The starting design is a nanobody aimed at the toluene tolerance protein of a Moraxellaceae bacterium. The target sequence may represent just one domain of that protein.

Target: MSDMLASDGNCLRLSGAITYDNADAVCADGIAVLEQAATAVVVDLTGLTSASSLTVAVLLRWARTAAARGYQLQLTNVPERCRAIARVSGLAEALPEV

Starting nanobody: QVQLQESGGGLVQAGGSLTLSCAVSGLTFSIRGMGWFRQAPGKEREFVAAILRSSGLTYYTDSVKGRFTISRDNAKNTVFLQMNSLKPEDTAVYYCAAARTSYLSSLLKEEIYDYWGQGTQVTVSS

This is the structural model for those sequences.
């Protein structure tokens, strides 16, 4: 129930809803995974049940972490609302999809 | 009401390997994360590795990355630390610890852990 992140090879799956109560912890966990990764990570959003500006903010922080480690974070199964929020905010290029 | 028991420690030559085990018993349903810490003589206890029970996400201190692997067997309520390419500076008492938090980033902090084992000695000779 409370484990929103899972790892499968180089894929990091984010599931559930990011809320004001869990956003900082979820963000920190993803950063910890990205800092430990030996290879580029793909974030899978299939299990995400709601999308908001909080979700986009978390993904952007992960993208910055990946860039600092020398690779571009890639996303898959991005919810349309996340894509729309990123586009309106001028951040679409920061969140590349595969 | 939760007990932890480490095993698998011992004496090994530099470059060698050991596997530590930590058996968890008692009311284990509340345990969400497990960690390994170590204390060398005259030093403060330090974080080594952590794992979330459900997701299997792991985190390692820098000095053990690529050499140590933490894993778990949830069916047997056991966590392991596979230690390869051991160095004399890995010599320490190794402690298993258990926490109720489900966040990996919290498991780096000693104060998050509610339950601790008694420790097992690992000695790496030159």
């Amino acid at each position: 129930m409370s484990d929103m992140l899972a790892s499968d090879g180089n894929c990091l799956r984010l599931s559930g809803a990011i809320t004001y109560d869990n956003a900082d912890a979820v963000c920190a966990d993803g950063i910890a995974v990205l800092e430990q990764a030996a290879t580029a990570v793909v974030v899978d959003l299939t299990g995400l049940t709601s999308a908001s500006s909080l979700t986009v903010a978390v993904l952007l922080r992960w993208a910055r972490t990946a860039a600092a480690r020398g690779y571009q974070l890639q996303l898959t199964n991005v919810p349309e609302r996340c894509r729309a929020i990123a586009r309106v905010s001028g951040l679409a290029e920061a969140l590349p999809e595969v | 009401q939760v007990q932890l028991q480490e095993s698998g420690g011992g004496l090994v030559q530099a470059g060698g390997s050991l596997t530590l085990s930590c058996a968890v018993s008692g009311l284990t349903f509340s345990i969400r994360g497990m960690g390994w810490f170590r204390q060398a003589p005259g030093k403060e206890r330090e974080f080594v590795a952590a794992i979330l029970r459900s997701s299997g996400l792991t985190y390692y201190t820098d000095s053990v990355k690529g050499r140590f692997t933490i894993s778990r067997d949830n069916a047997k309520n056991t966590v392991f630390l596979q230690m390869n390419s051991l160095k004399p500076e890995d010599t320490a008492v190794y402690y298993c610890a258990a926490a109720r938090t489900s966040y990996l980033s919290s498991l780096l902090k000693e104060e998050i852990y509610d339950y601790w084992g008694q420790g097992t000695q690992v000695t790496v000779s030159s």

Residues are numbered sequentially along each chain, not by an antibody scheme. All structures and binding changes here come from a computer model's assessment of each variant, not from measurement.

The nanobody sits against the target's N-terminal segment and a neighboring helix. In CDR2, S54 and S55 hydrogen-bond to target D3, L57 rests on target L5, A6, S7 and V33, and Y59 lies against target A32 and Q36. Framework residues Y60 and K65 also reach Q36. In CDR3, S102 bonds to target S2, Y103 lies over target A25 and D29, and L104 and S105 both hydrogen-bond to D29.

Every substitution below is made in the nanobody, on the best design so far, called the incumbent.

## Variant 1

In what direction, if any, would L57->I with Y103->D move binding to the target?

Prediction: Downward. The model cannot place this variant reliably, so there are no new contacts to read. Isoleucine branches closer to the backbone than leucine and may fit differently against target L5 and V33. Aspartate removes the ring lying over target A25 and brings a negative charge toward target D29. Either could be responsible, and the starting design remains the incumbent.

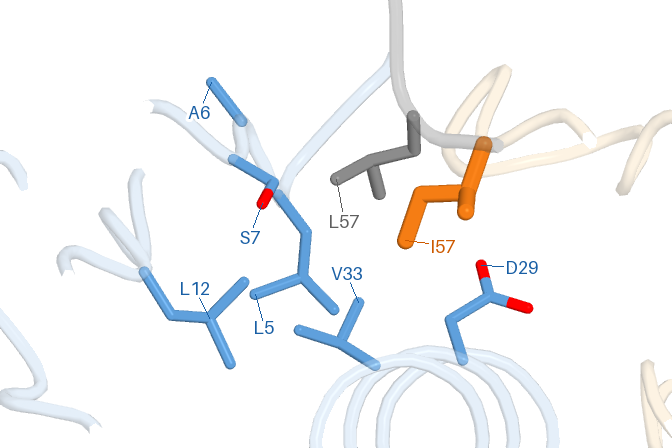
L57->I near target L5, A6, S7 and V33, with the old side chain in gray, the new one in orange and target residues in blue. Here and below, any dashes link polar atoms that lie close in one sampled model; the text follows the consensus of the predictions, so the two can differ.

## Variant 2

Would S55->R and T58->E together tighten or loosen the grip on the target?

Prediction: Loosen it. S55 lies against target D3 and A6, with a backbone hydrogen bond to D3, while T58 only grazes target Q36. An arginine beside an aspartate looks attractive, but no dependable complex emerges. The long side chain may crowd the site, although its effect cannot be separated from that of the glutamate. Neither is kept.

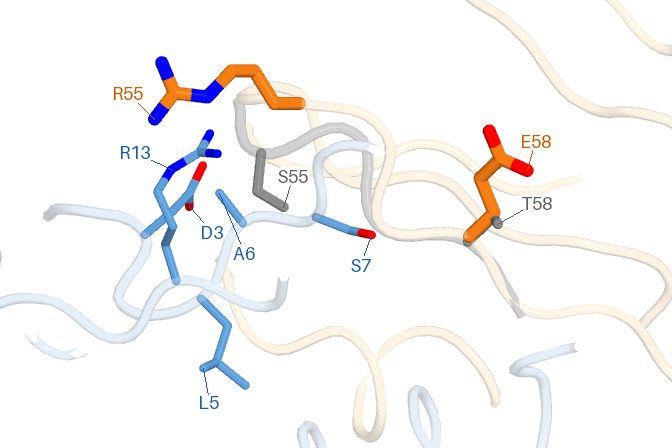
S55->R and T58->E, with target D3, L5, A6, S7 and R13.

## Variant 3

Suppose Y103->W were introduced into the binder. What would happen to its binding?

Prediction: It would likely improve greatly. Tyrosine covers target A25 and D29, and tryptophan keeps both while also reaching N22 and V26. Its broader ring system plausibly buries more of this partly nonpolar helix surface. Elsewhere, binder Y59 gains a hydrogen bond to target E35 and binder S105 settles against target D29, while binder S55 loses touch with target A6. This variant becomes the incumbent.

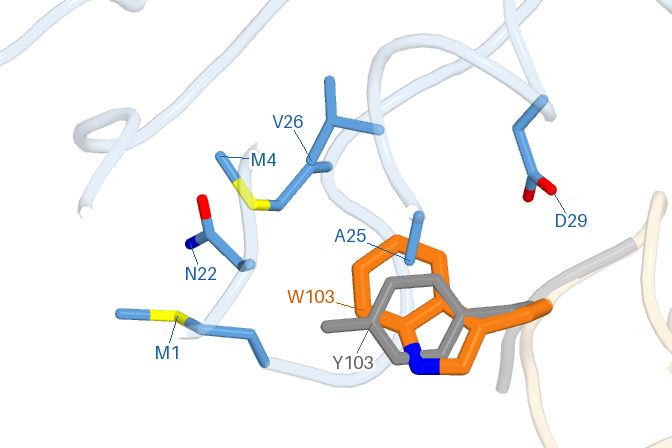
Y103->W beside target N22, A25, V26 and D29.

## Variant 4

Which way, if at all, would L57->T move binding?

Prediction: Sharply downward. Leucine spans the target's N-terminal strand, at L5, A6 and S7, and its helix, at V33. With threonine, the model finds no convincing arrangement of the two proteins. A shorter, more polar side chain probably cannot fill this largely hydrophobic spot. L57 stays.

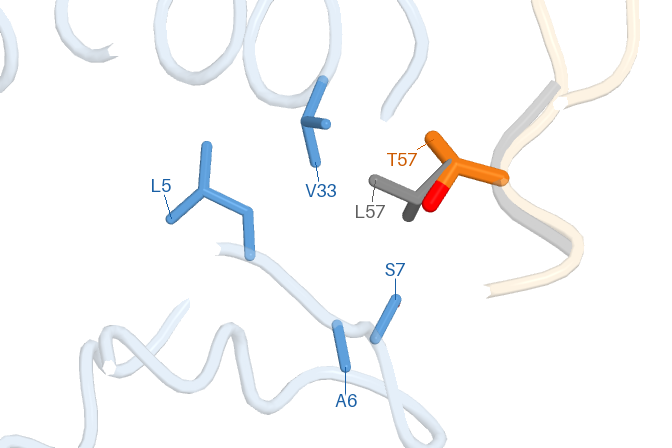
L57->T, overlaid on the incumbent's pose, with target L5, A6, S7 and V33.

## Variant 5

Would L52->R combined with L57->I tighten or loosen the grip?

Prediction: Loosen it considerably. L52 in CDR2 has no consistent contact with the target, L57 sits in its hydrophobic spot, and the variant's placement is uncertain. Both designs containing I57 fare worse, which casts suspicion on it, but each carries a second substitution. An arginine at 52 might equally disturb the loop. Both leucines are retained.

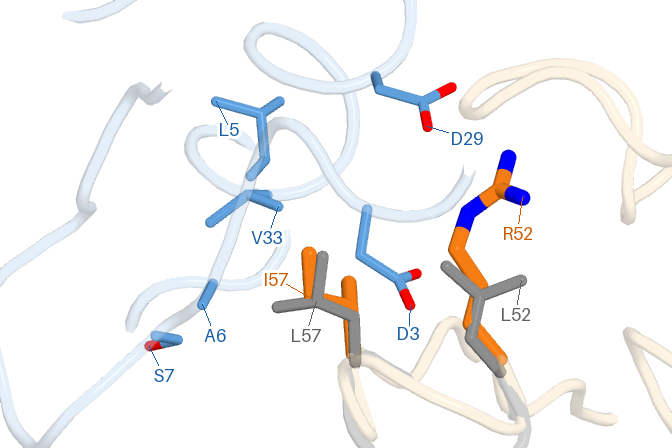
L57->I and L52->R, overlaid on the incumbent's pose, with target D3, L5, A6, S7, D29 and V33.

## Variant 6

Suppose the binder carried S106->R in CDR3. What would become of its binding?

Prediction: It would likely improve. Serine makes no lasting contact with the target, and arginine just brushes target A25. So light a touch does not explain the gain. A positive charge may suit this acidic face of the target, though no salt bridge appears. R106 joins W103 in the incumbent.

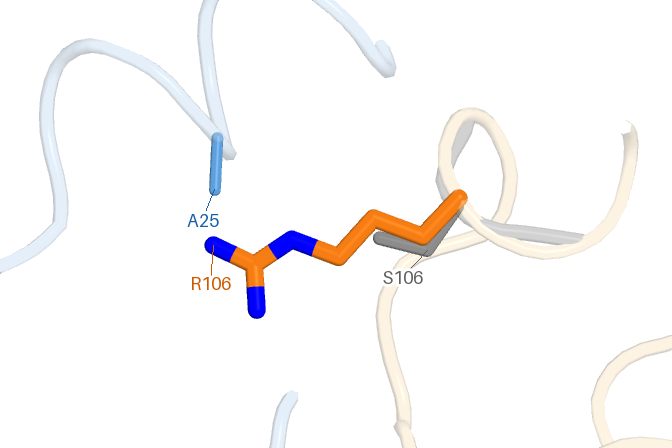
S106->R next to target A25.

## Variant 7

In what direction, if any, would T58->Y with S102->R move binding?

Prediction: Upward. Position 58 grazes target Q36 both before and after, and R102 rests on target S2, as the serine does in the incumbent. The contacts therefore say little about why the pair helps. Extra positive charge near the target's acidic residues is one possibility, and a steadier CDR2 is another. Neither substitution can claim the credit alone, and both are carried forward.

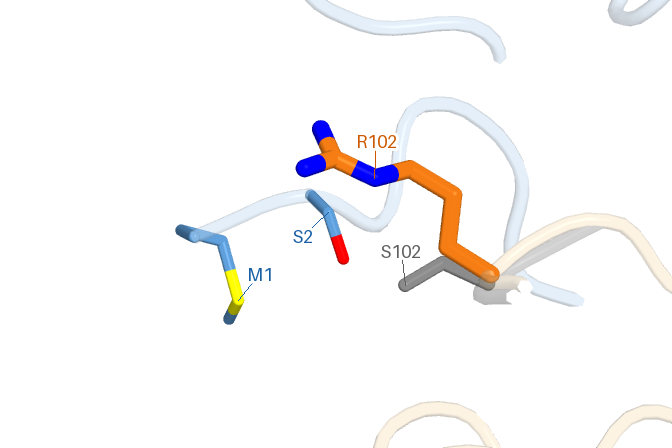
S102->R beside target M1 and S2.

## Variant 8

Would S54->N and S105->A tighten or loosen the hold on the target?

Prediction: Tighten it. Both substitutions give up a hydrogen bond. N54 only skims target M1 and D3, where serine bonds to D3. A105 loses the serine's side-chain bond and packing with target D29, but keeps the backbone bond to D29 and the contact with target A28. Binder R102 meanwhile comes to rest on target M1.

The two serine hydroxyls appear dispensable, perhaps because water serves about as well as their bonding partner. A methyl group may also suit the nonpolar A28, but the source of the gain is unresolved. The incumbent takes both substitutions.

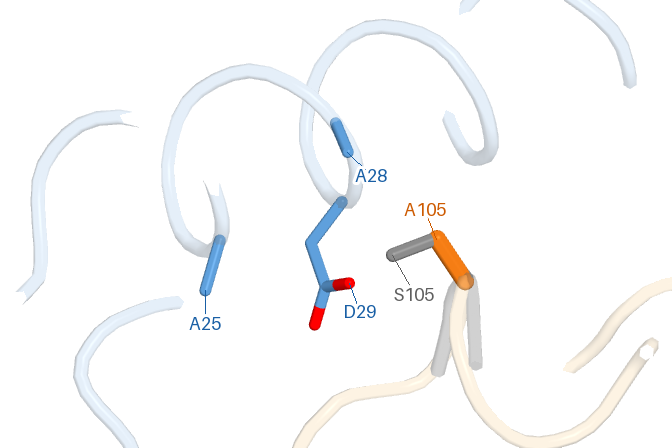
S105->A with target A25, A28 and D29.

## Variant 9

Suppose R102->L and A105->I were introduced together. What would happen to binding?

Prediction: It would probably weaken a great deal. R102 lies on target M1, and A105 sits against target A28 with its backbone bonded to D29. The variant yields no trustworthy pose. Isoleucine may be too bulky where the loop runs so close to the helix, or leucine may be a poor replacement for a charged residue at the interface's edge. R102 and A105 stay.

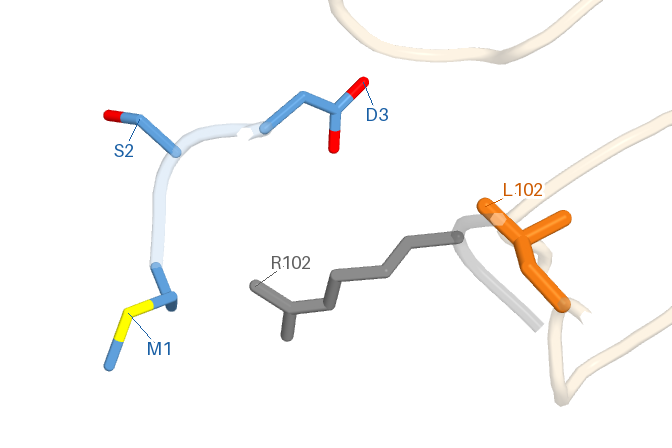
R102->L, overlaid on the incumbent's pose, with target M1, S2 and D3.

## Variant 10

Where, if anywhere, would Y59->N take binding?

Prediction: Far downward. The tyrosine does two jobs, lying against target A32 and Q36 and hydrogen-bonding to target E35. With asparagine, the model no longer settles on a binding mode. Asparagine can form hydrogen bonds, but it probably has neither the reach nor the broad, flat surface needed here. Y59 is kept.

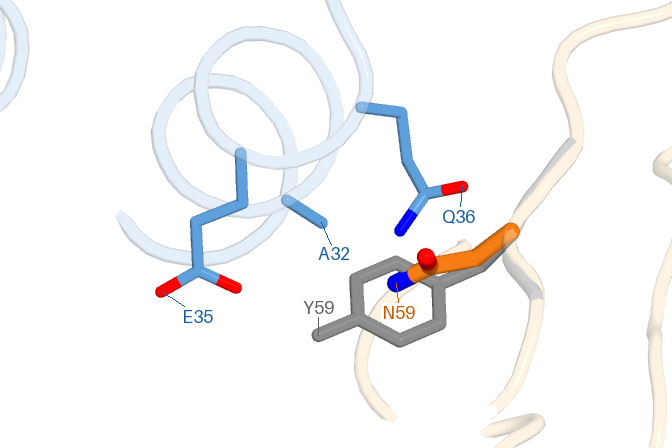
Y59->N, overlaid on the incumbent's pose, with target A32, E35 and Q36.

## Variant 11

Would W103->R tighten or loosen the grip?

Prediction: Loosen it markedly. Tryptophan covers target N22, A25, V26 and D29, whereas the arginine variant cannot be positioned with confidence. Arginine could in principle pair with D29, but a flexible, charged chain is a poor cover for alanine and valine. Together with the gain over tyrosine, this suggests that broad aromatic surface is what counts at 103. The tryptophan remains.

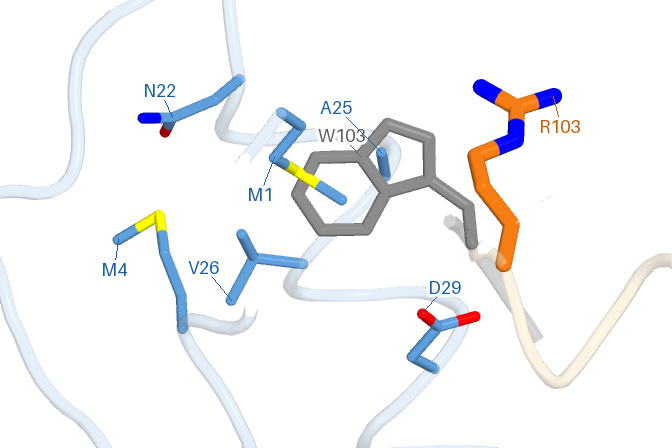
W103->R near target N22, A25, V26 and D29.

## Variant 12

Suppose Y59->R were made. How would binding respond?

Prediction: It would probably weaken substantially. Arginine still lies against target A32 and Q36, and it replaces the hydrogen bond to target E35 with a salt bridge. Binder S55 regains target A6, while binder R102 leaves target M1. These contacts do not account for so large a drop. An exposed salt bridge may simply be worth less than the fit of a rigid ring. The incumbent is unchanged.

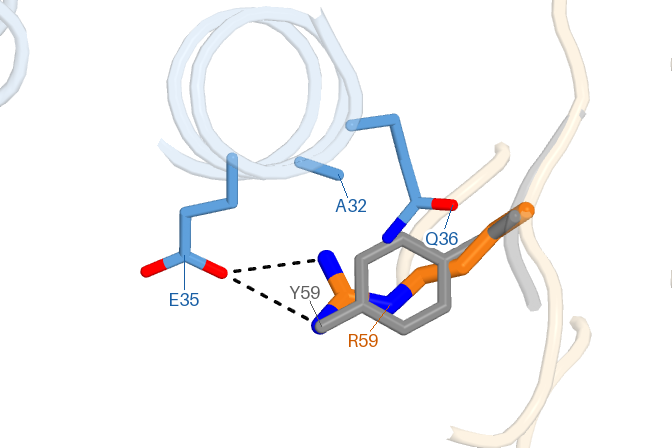
Y59->R with target A32, E35 and Q36.

## Variant 13

In what direction, if any, would S55->Y move binding?

Prediction: Steeply downward. In the incumbent, S55 bonds to target D3 through both backbone and side chain. Tyrosine still touches D3 but loses both bonds, forming a backbone-to-backbone bond with target S7 instead. Binder L57 also parts from target V33, and binder K65 comes near the like-charged target R69. The large ring seems to shift CDR2 out of its seat, so S55 is retained.

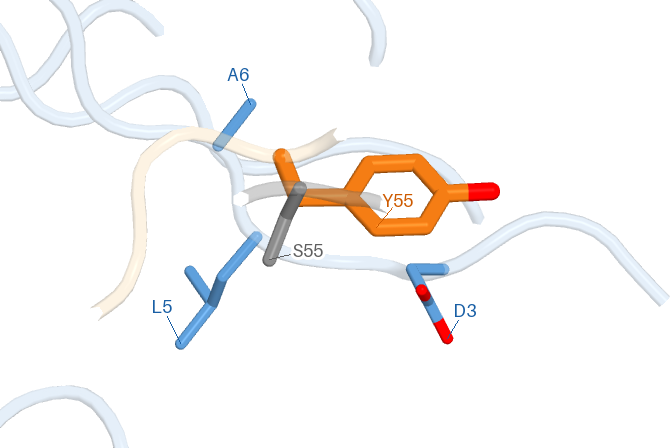
S55->Y beside target D3, L5 and A6.

## Variant 14

Would L104->H tighten or loosen the hold on the target?

Prediction: Loosen it greatly. L104 hydrogen-bonds to target D29 through its backbone, which histidine could also do, yet no reliable complex is found. That contact alone cannot explain the result. The leucine side chain may support the loop's shape or shield the bond from water in a way that a polar ring cannot. L104 stays.

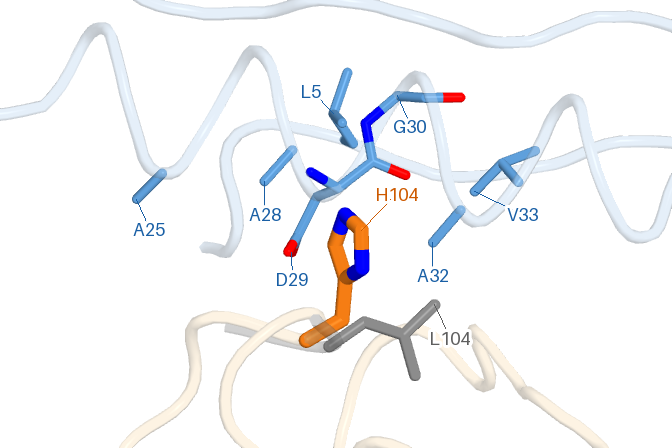
L104->H, overlaid on the incumbent's pose, with target L5, A28, D29, A32 and V33.

## Variant 15

Suppose Y59->K were introduced. What would happen to binding?

Prediction: It would probably be much weaker. Lysine forms a salt bridge with target E35, touches target A32 and bonds to its backbone, but gives up the tyrosine's packing on target Q36. Binder Y58 and K65 engage Q36 instead, while K65 loses its bond to the backbone of E35 and nears target R69, another positive charge. As with arginine, pairing with E35 apparently cannot make up for the missing ring. The incumbent keeps Y59.

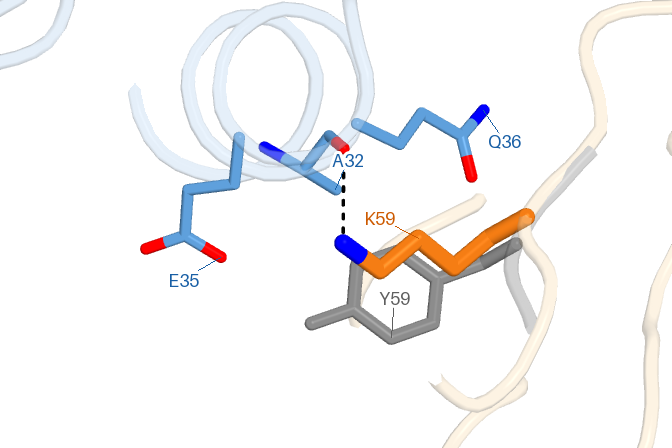
Y59->K with target A32, E35 and Q36.

## Variant 16

Which way, if at all, would Y58->F move binding?

Prediction: Neither way; it stays about level. Both rings make only glancing contact with target Q36, so the hydroxyl seems to contribute little. With no clear gain, Y58 is kept.

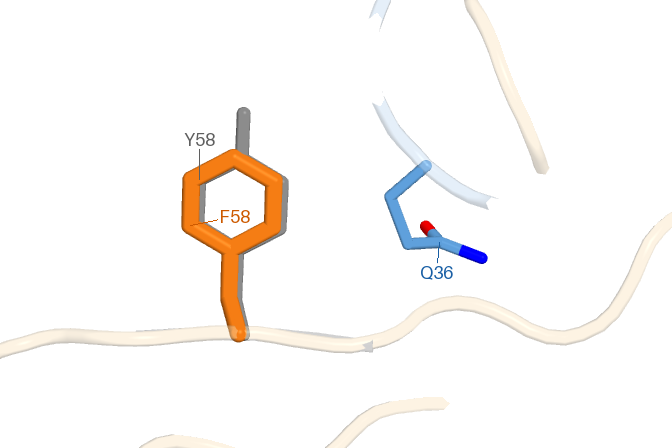
Y58->F next to target Q36.

## The resulting design

The best design overall is variant 8, which carries S54->N, T58->Y, S102->R, Y103->W, S105->A and S106->R. It is predicted to bind far better than the starting nanobody, and the model is confident of its interface.

Final nanobody: QVQLQESGGGLVQAGGSLTLSCAVSGLTFSIRGMGWFRQAPGKEREFVAAILRNSGLYYYTDSVKGRFTISRDNAKNTVFLQMNSLKPEDTAVYYCAAARTRWLARLLKEEIYDYWGQGTQVTVSS

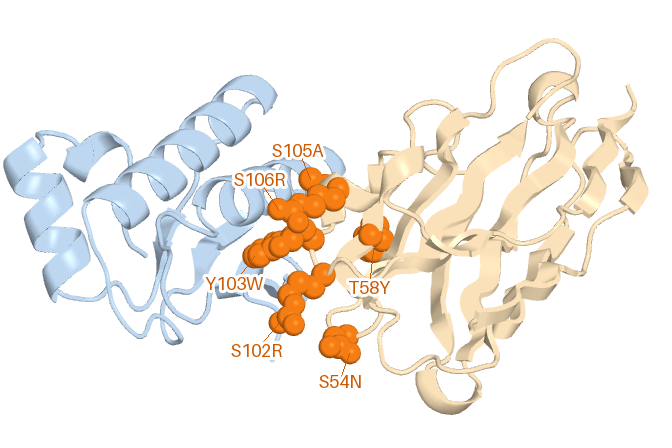
The whole final complex, with the target in pale blue, the binder in pale orange and side chains that differ from the start as orange spheres.

## What this target wants

The predictions favor a binder that covers the target's helix with two aromatic side chains: tryptophan at 103 over N22, A25, V26 and D29, and tyrosine at 59 against A32, E35 and Q36. They also favor leucine at 57, linking the target's strand to V33, and a small serine at 55, bonded to target D3. CDR3 holds target D29 through the backbone at 104 and 105, where leucine and alanine are the preferred residues among those tried.

At the margins, arginine at 106 is favored, arginine at 102 and asparagine at 54 arrive in successful pairs, and 58 accepts tyrosine or phenylalanine. The predictions argue against trading either central aromatic residue for a positive charge, even with an acidic partner nearby, against a bulky ring at 55, and against polar replacements for the leucines at 57 and 104.